# A nanobody against a Psychromonas arsenate reductase

The target is an arsenate reductase from an unclassified Psychromonas, possibly one domain of it: MSRSSSLNVLFLCTGNSCRSQMAEGFANELKIPNVNFFSAGTEPQELNEIAVSVMQEVEIDISKHRSKTPLELGDIKFDFVFTVCDSANKACPAYFNDSTVICHLFDDPPFMAKGLNDTQDIMNCYRYVRDEIGVWIVALSNSILSENQRVLSQS

The starting binder is a 123-residue nanobody: QVQLQESGGGLVQAGDSLRLSCAASGRTDDIDVMGWFRQAPGKEREFVAASVFVAYYADSVKGRFTISRNNAKNTVYLQMNSLKPEDTAVYYCVADAPSLDFSIYRPEDYAYWGQGTQVTVSS

Predicted structure:
């Protein structure tokens, strides 16, 4: 019997304004067949305009993305949940008992930029985290998601 | 497996430019990272540059070296400008299909290595 050929993957952070949105943006750009990527936040905040700007620099448009809670995504069963900040990692077990939950923390660009006045110095905080997330998304697709997609697609 | 072949090394004067090339052949379907390490005599291998979604550079080469990639040819290039005697080394092409614990900066994390091409910069 064939199972669903699609995997559902959630990137979870606190605000869903920066790191998880960048992760969703990169993941969607890989165009992996039969994998659906989502992002959410435990305490949603407005989409960060600097995050949008630095993603546009690598030609990935996240300007239409929306910040939302996991509940606002509806009754999606997630195969994988990646917590990308510490507070989301602590909250995650309460939300996702049936999912494989993996923690991979990234620095918080707004926090890194606190006290900086120069626009380029501020943007470099976001670029640094963007680039770490980009390498991570490639690794993710090659290791866990690709292996699980191959296994699930076998009859 | 994957084979990597470097070319473009040589002897140049300080201030000159060189362009290195590296072509990947074999099972290249899963190659997502290509880059360059170098090893000077008596030193450890050190990271130079890598290409993923964006380019990454060692601090010592930022502003002087540019990595670029032609995915259709599975080829990566390293344009090296304003060369210094400190850039003298064997330059190795590297490639991988990264796992989740992969670091672009660690030589031991790369599965595929070329044989190296010598770059010598005289003063």
């Amino acid at each position: 019997m064939s199972r669903s050929s699609s995997l559902n993957v959630l990137f979870l952070c606190t605000g869903n304004s920066c790191r998880s949105q960048m992760a969703e943006g990169f993941a969607n750009e890989l165009k992996i067949p039969n994998v659906n990527f989502f992002s959410a936040g435990t305490e949603p905040q407005e989409l960060n305009e600097i995050a949008v700007s630095v993603m546009q620099e690598v030609e990935i448009d996240i300007s239409k993305h929306r910040s939302k809670t996991p509940l606002e995504l509806g009754d999606i069963k997630f195969d994988f949940v990646f917590t990308v900040c510490d507070s989301a990692n602590k909250a995650c077990p309460a939300y996702f008992n049936d999912s494989t939950v993996i923690c991979h923390l990234f620095d918080d660009p707004p926090f890194m930029a606190k006290g900086l006045n120069d626009t380029q110095d501020i943007m470099n905080c976001y670029r640094y985290v963007r680039d770490e997330i980009g390498v991570w998304i490639v690794a993710l697709s090659n290791s866990i998601l690709s292996e699980n997609q191959r296994v699930l697609s076998q009859s | 497996q994957v084979q990597l072949q470097e070319s473009g090394g040589g002897l140049v004067q300080a201030g000159d430019s060189l362009r290195l090339s590296c072509a990947a052949s074999g099972r290249t379907d899963d190659i997502d990272v290509m880059g360059w390490f170098r090893q000077a005599p008596g030193k450890e291998r050190e990271f130079v540059a890598a290409s993923v979604f964006v380019a990454y550079y060692a601090d010592s080469v930022k502003g002087r070296f540019t990595i670029s990639r032609n995915n259709a040819k599975n080829t990566v290039y390293l344009q090296m400008n304003s060369l210094k005697p400190e850039d003298t080394a064997v330059y190795y092409c590297v490639a991988d299909a990264p796992s989740l614990d992969f670091s672009i900066y660690r030589p031991e994390d790369y599965a595929y290595w070329g044989q190296g091409t010598q770059v010598t910069v005289s003063s």

The site is largely helical. The target's F26, L30 and V58, together with V135, V138, A139 and L140, offer a hydrophobic surface, bordered by polar residues such as E29, D131 and N142. The nanobody meets it with D32 from CDR1, V52, F53 and Y56 from CDR2, and P98, L100 and I104 from CDR3. Numbering runs sequentially along each chain, without an antibody scheme.

Every structure and binding outcome here is computed, with no affinity measurement behind it. Each mutant is built on the current lead, the best design so far, and compared with it.

## The contacts at A139, L140 and D131

For A97P with L100E, the predicted binding is weaker than that of the starting design. The binder's L100 lies against the target's A139 and L140, while A97 only grazes N142. The mutant has no reliable pose. A carboxylate on that nonpolar patch is a likely cost, but the two mutations cannot be separated here.

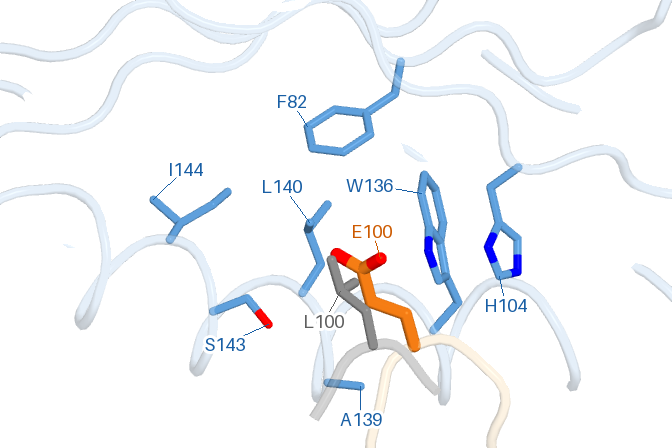
L100E near the target's W136, A139 and L140, with the old side chain gray, the new one orange and target residues blue. Here and below, any dashes link polar atoms that lie close in one sampled model; the discussion ignores those that don't recur across predictions.

Introduced into this binder, Y56I has essentially no effect on predicted binding. The tyrosine rests on the target's D131 and V135 and hydrogen bonds to the D131 backbone. Isoleucine keeps only the packing on D131, so that hydrogen bond appears to contribute little. The starting design remains the current lead.

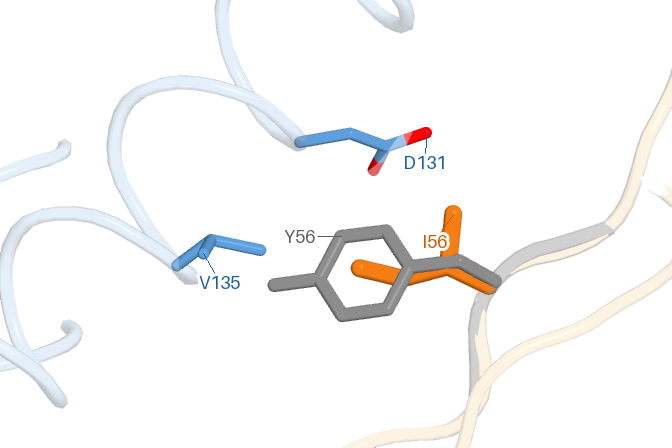
Y56I beside the target's D131 and V135, with the old binder laid onto the new pose.

The model suggests that V52Y with L100N leaves affinity far lower than before. The binder's V52 sits on the target's V138, where a tyrosine may not fit, and asparagine puts a polar amide where leucine covered A139 and L140. Either could be responsible, and the complex is too uncertain to show which.

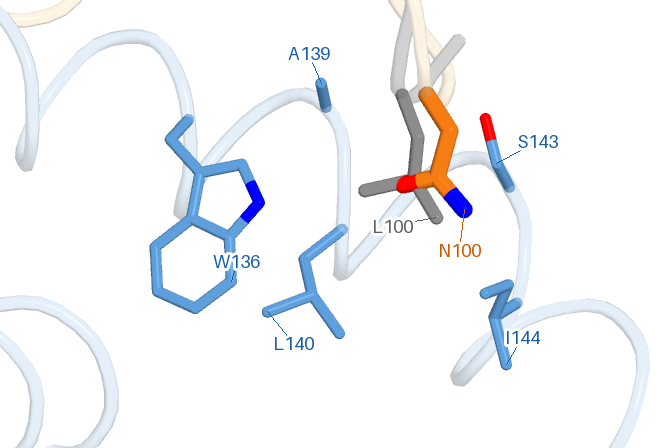
L100N laid onto the earlier pose, near the target's W136, A139 and L140.

Following L100W, the binder is expected to hold the target less tightly, and again no dependable pose emerges. This mutation stands alone and keeps the side chain hydrophobic. The inference is that the target's A139 and L140 call for a particular size and shape, which leucine supplies better than a broad, rigid indole.

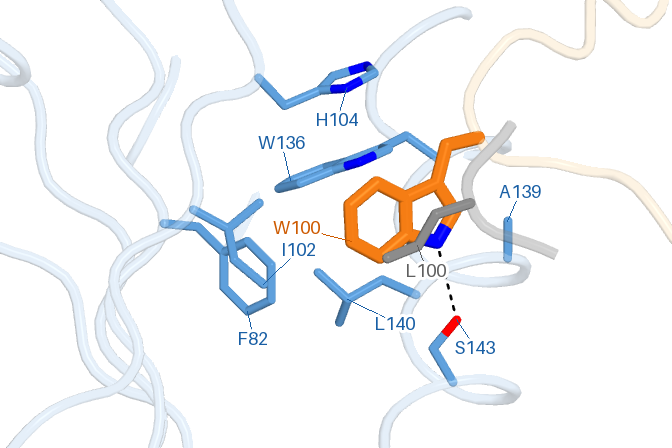
L100W near the target's H104, W136, A139 and L140.

For Y56H, the binding prediction is about unchanged from the current lead. Like isoleucine, histidine stays against the target's D131 while giving up V135 and the backbone hydrogen bond. The position evidently tolerates quite different side chains, but nothing is gained and the tyrosine stays.

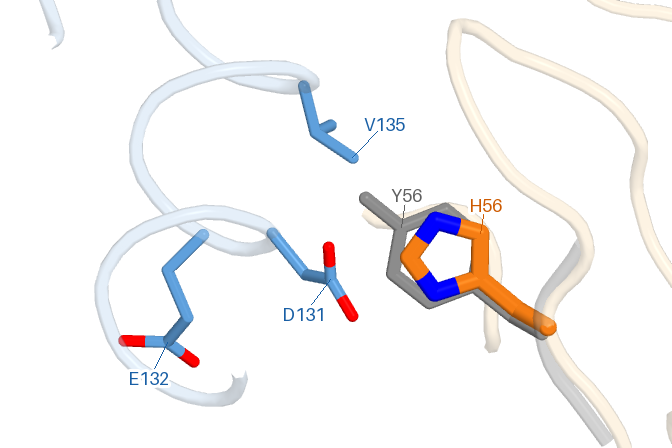
Y56H beside the target's D131, E132 and V135.

## Along the target helix from R127 to A139

Together, D59Q and P98V improve predicted binding. The binder's D59 has no stable contact, whereas Q59 reaches the target's R127, and valine at 98 lies on A139 where proline lay on V138. Elsewhere, the binder's K62 gains a salt bridge to the target's E57 and its Y105 settles on D131, though F53 loses the target's F26 and V138. This looks like a resettling of the whole interface, and neither mutation can take sole credit. Both go into the new lead.

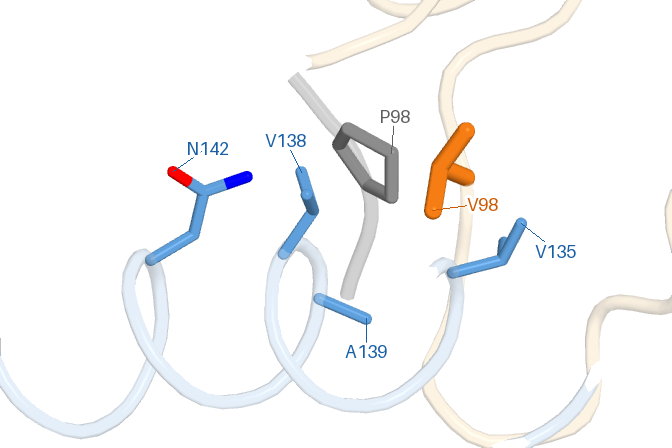
P98V beside the target's V135, V138, A139 and N142.

According to the model, Y56E leaves affinity much lower than before, with no trustworthy pose. In the current lead the tyrosine packs on the target's D131 and V135. Glutamate would bring a negative charge up against an aspartate and a nonpolar surface, which plausibly explains why it fails where isoleucine and histidine were tolerated.

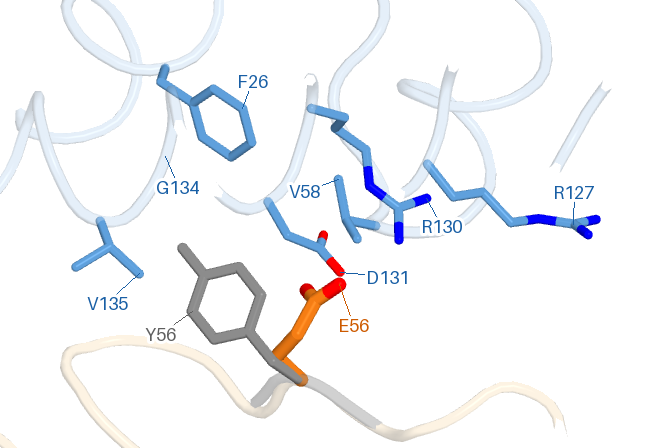
Y56E laid onto the earlier pose, near the target's F26, D131 and V135.

With Y56F, the binder is predicted to bind more tightly. The ring keeps the target's D131 and exchanges V135 for F26. The binder's F53 also regains the target's F26 and V138, and Q59 picks up a hydrogen bond to R127. Removing the hydroxyl probably lets the ring sit more comfortably in an aromatic cluster spanning both chains. This mutant becomes the current lead.

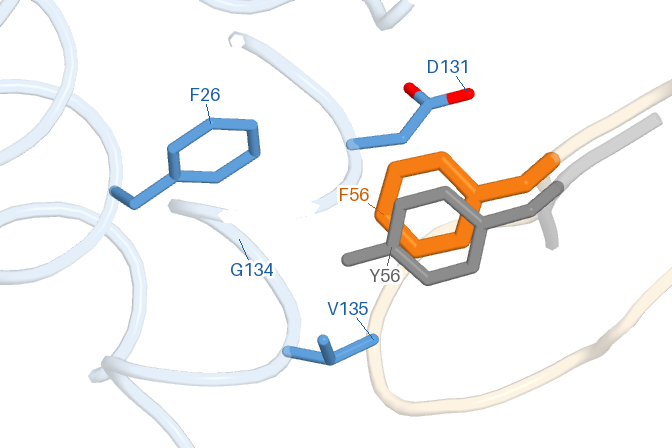
Y56F among the target's F26, D131, G134 and V135.

For I104M, the computed binding is weakened. Isoleucine rests on the target's V135, and the longer methionine touches D131 as well. However, the binder's Q59 loses its hydrogen bond to R127, and K62 trades its E57 salt bridge for a backbone hydrogen bond, while F56 picks up V58. The extra reach may shift the binder at the expense of better interactions, so I104 is kept.

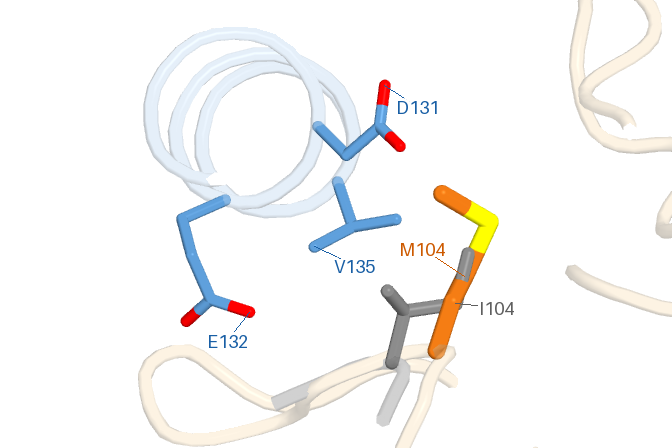
I104M beside the target's D131, E132 and V135.

## The surface around V138 and N142

Introducing D32E with A97P strengthens predicted binding. Glutamate keeps the aspartate's packing on the target's V138 and its hydrogen bond to N142, and now also lies against N142, presumably thanks to the extra methylene. Neither alanine nor proline at 97 holds a steady contact in this comparison, although proline might stiffen CDR3. Their shares are unknown, and both are carried forward. That proline is acceptable here also points to L100E as the likelier problem in the first mutant.

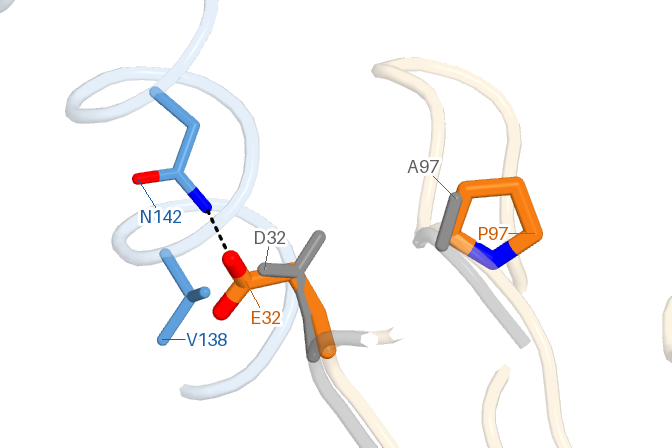
D32E and A97P, with the target's V138 and N142.

The modelled affinity after S99V is far lower than before. Serine and valine both just brush the target's A139, so the local contacts do not explain the loss. Further away, the binder's F56 leaves the target's F26, and K62 comes close to the like-charged R130. A branched residue at 99 may alter the loop and with it the seating of the binder. The serine stays.

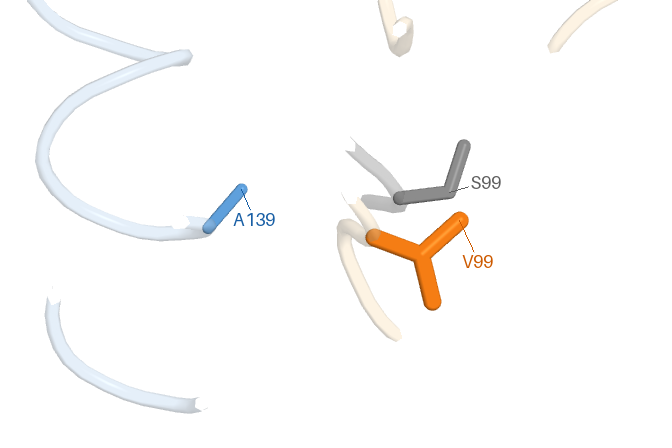
S99V beside the target's A139.

Following F53N and S103N, the binder is expected to bind far less tightly. The binder's F53 spans the target's F26, E29, L30 and V138, and asparagine retains only L30 and V138. At 103, asparagine preserves the serine's hydrogen bond to the target's E132. The binder's E32 also loses V138, while F56 gains V135. Loss of the aromatic ring is the more obvious explanation, though it is not tested alone.

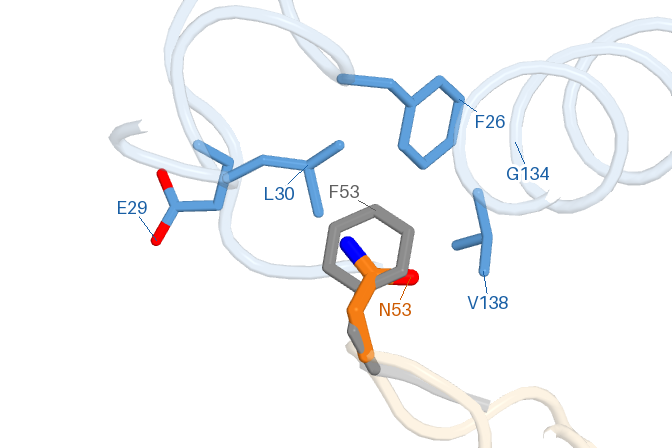
F53N near the target's F26, E29, L30 and V138.

For E32Q with V98F, predicted binding is greatly weakened and the pose becomes unreliable. In the current lead, E32 hydrogen bonds to the target's N142, and V98 fits against V135 and A139. Glutamine could in principle still make that bond, whereas phenylalanine may be too bulky against the helix. Crowding is therefore a reasonable guess, but the lost charge could also matter.

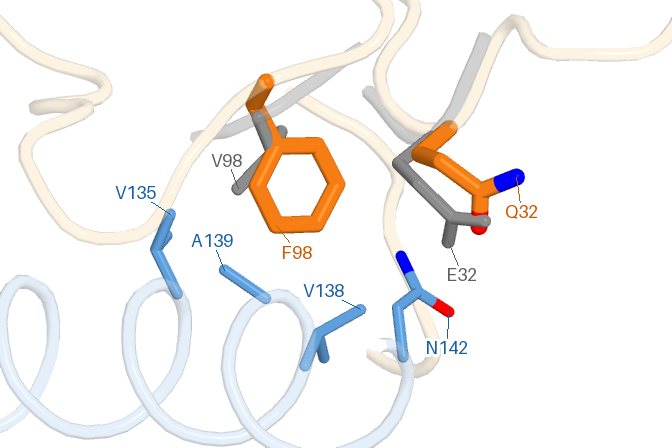
V98F and E32Q, with the target's V135, V138, A139 and N142.

## R127, Y128 and the CDR3 contacts

In this binder, Q59W with L100Q severely impairs predicted binding, leaving no credible pose. Tryptophan replaces a flexible polar side chain that lies on the target's R127, and glutamine replaces the leucine on A139 and L140. The result fits the earlier difficulty with position 100, but the tryptophan may contribute too.

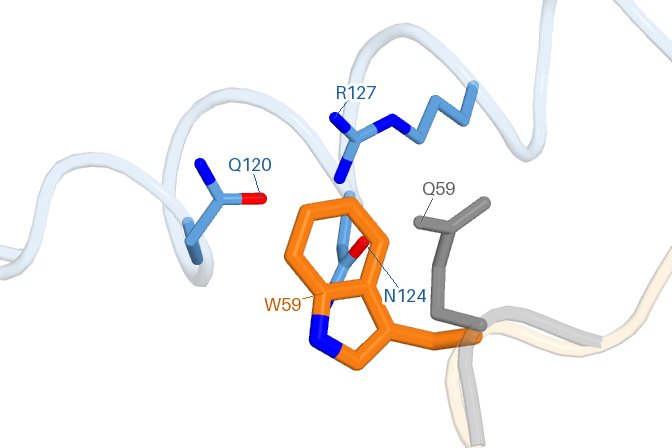
Q59W laid onto the earlier pose, near the target's Q120, N124 and R127.

The model puts affinity after Y105Q far below that of the current lead. The tyrosine packs on the target's Y128 and D131 and hydrogen bonds to D131. Glutamine keeps only Y128, and the binder's K62 again approaches the target's R130. As a single mutation, this is good evidence that the tyrosine matters, probably by providing a flat packing surface and a well-placed hydroxyl at once.

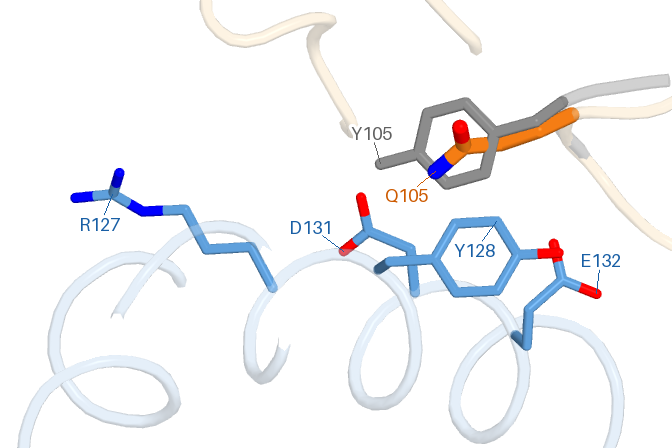
Y105Q beside the target's R127, Y128, D131 and E132.

With F56E and Y105L, the binder is predicted to bind much less tightly, and the model cannot place it with confidence. The mutant gives up the ring on the target's F26 and D131 and the ring on Y128 and D131. Glutamate at 56 is already unfavorable on its own in an earlier lead, so little can be concluded about leucine at 105.

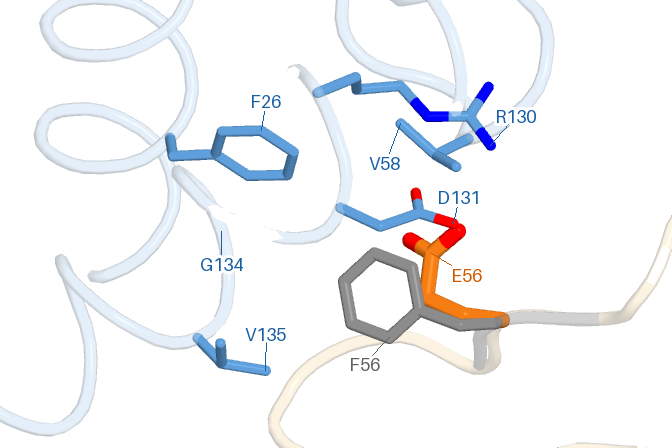
F56E laid onto the earlier pose, near the target's F26, D131 and V135.

For L100A with Y105F, the prediction is much weaker binding, again without a convincing pose. Alanine removes most of the side chain that covers the target's A139 and L140, and phenylalanine lacks the hydroxyl to bond with D131. Both losses are plausible costs, so this mutant does not establish how much the hydroxyl alone is worth.

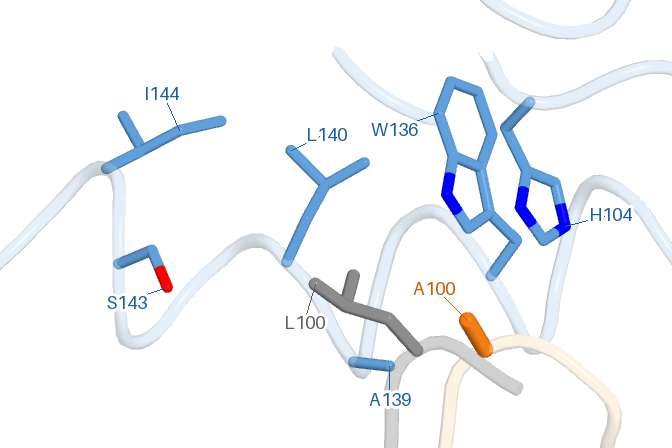
L100A near the target's W136, A139 and L140.

## The resulting interface

The best design overall carries D32E, Y56F, D59Q, A97P and P98V: QVQLQESGGGLVQAGDSLRLSCAASGRTDDIEVMGWFRQAPGKEREFVAASVFVAFYAQSVKGRFTISRNNAKNTVYLQMNSLKPEDTAVYYCVADPVSLDFSIYRPEDYAYWGQGTQVTVSS

Its predicted binding is far better than that of the starting nanobody, although the modelled interface is only moderately confident.

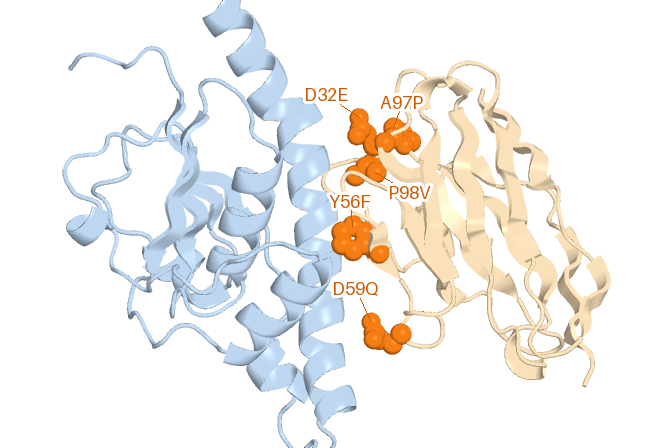
The whole final complex, with the target pale blue, the binder pale orange and the side chains that differ from the start as orange spheres.

The predictions favor a hydrophobic center with side chains matched closely to the surface. In CDR2, that means phenylalanines at 53 and 56 around the target's F26, and a compact V52 on V138. In CDR3, the binder's V98, F102 and I104 cover the target's V135, and L100 lies on A139 and L140. Every mutant that replaces this leucine fares worse, although only tryptophan is tested alone.

At the rim, the predictions favor a tyrosine at 105 against the target's Y128 and D131. The best design also places E32 on the target's N142, Q59 on R127, and S103 and the I104 backbone in hydrogen bonds with E132, though their individual contributions are unresolved.

The clearest things to avoid, by these predictions, are glutamate at 56 beside the target's D131, tryptophan at 100, methionine at 104, glutamine at 105 and valine at 99, despite how little that residue touches. With less certainty, since they come from paired mutations, the predictions also disfavor polar residues at 53 and 100 and large rings at 52, 59 and 98.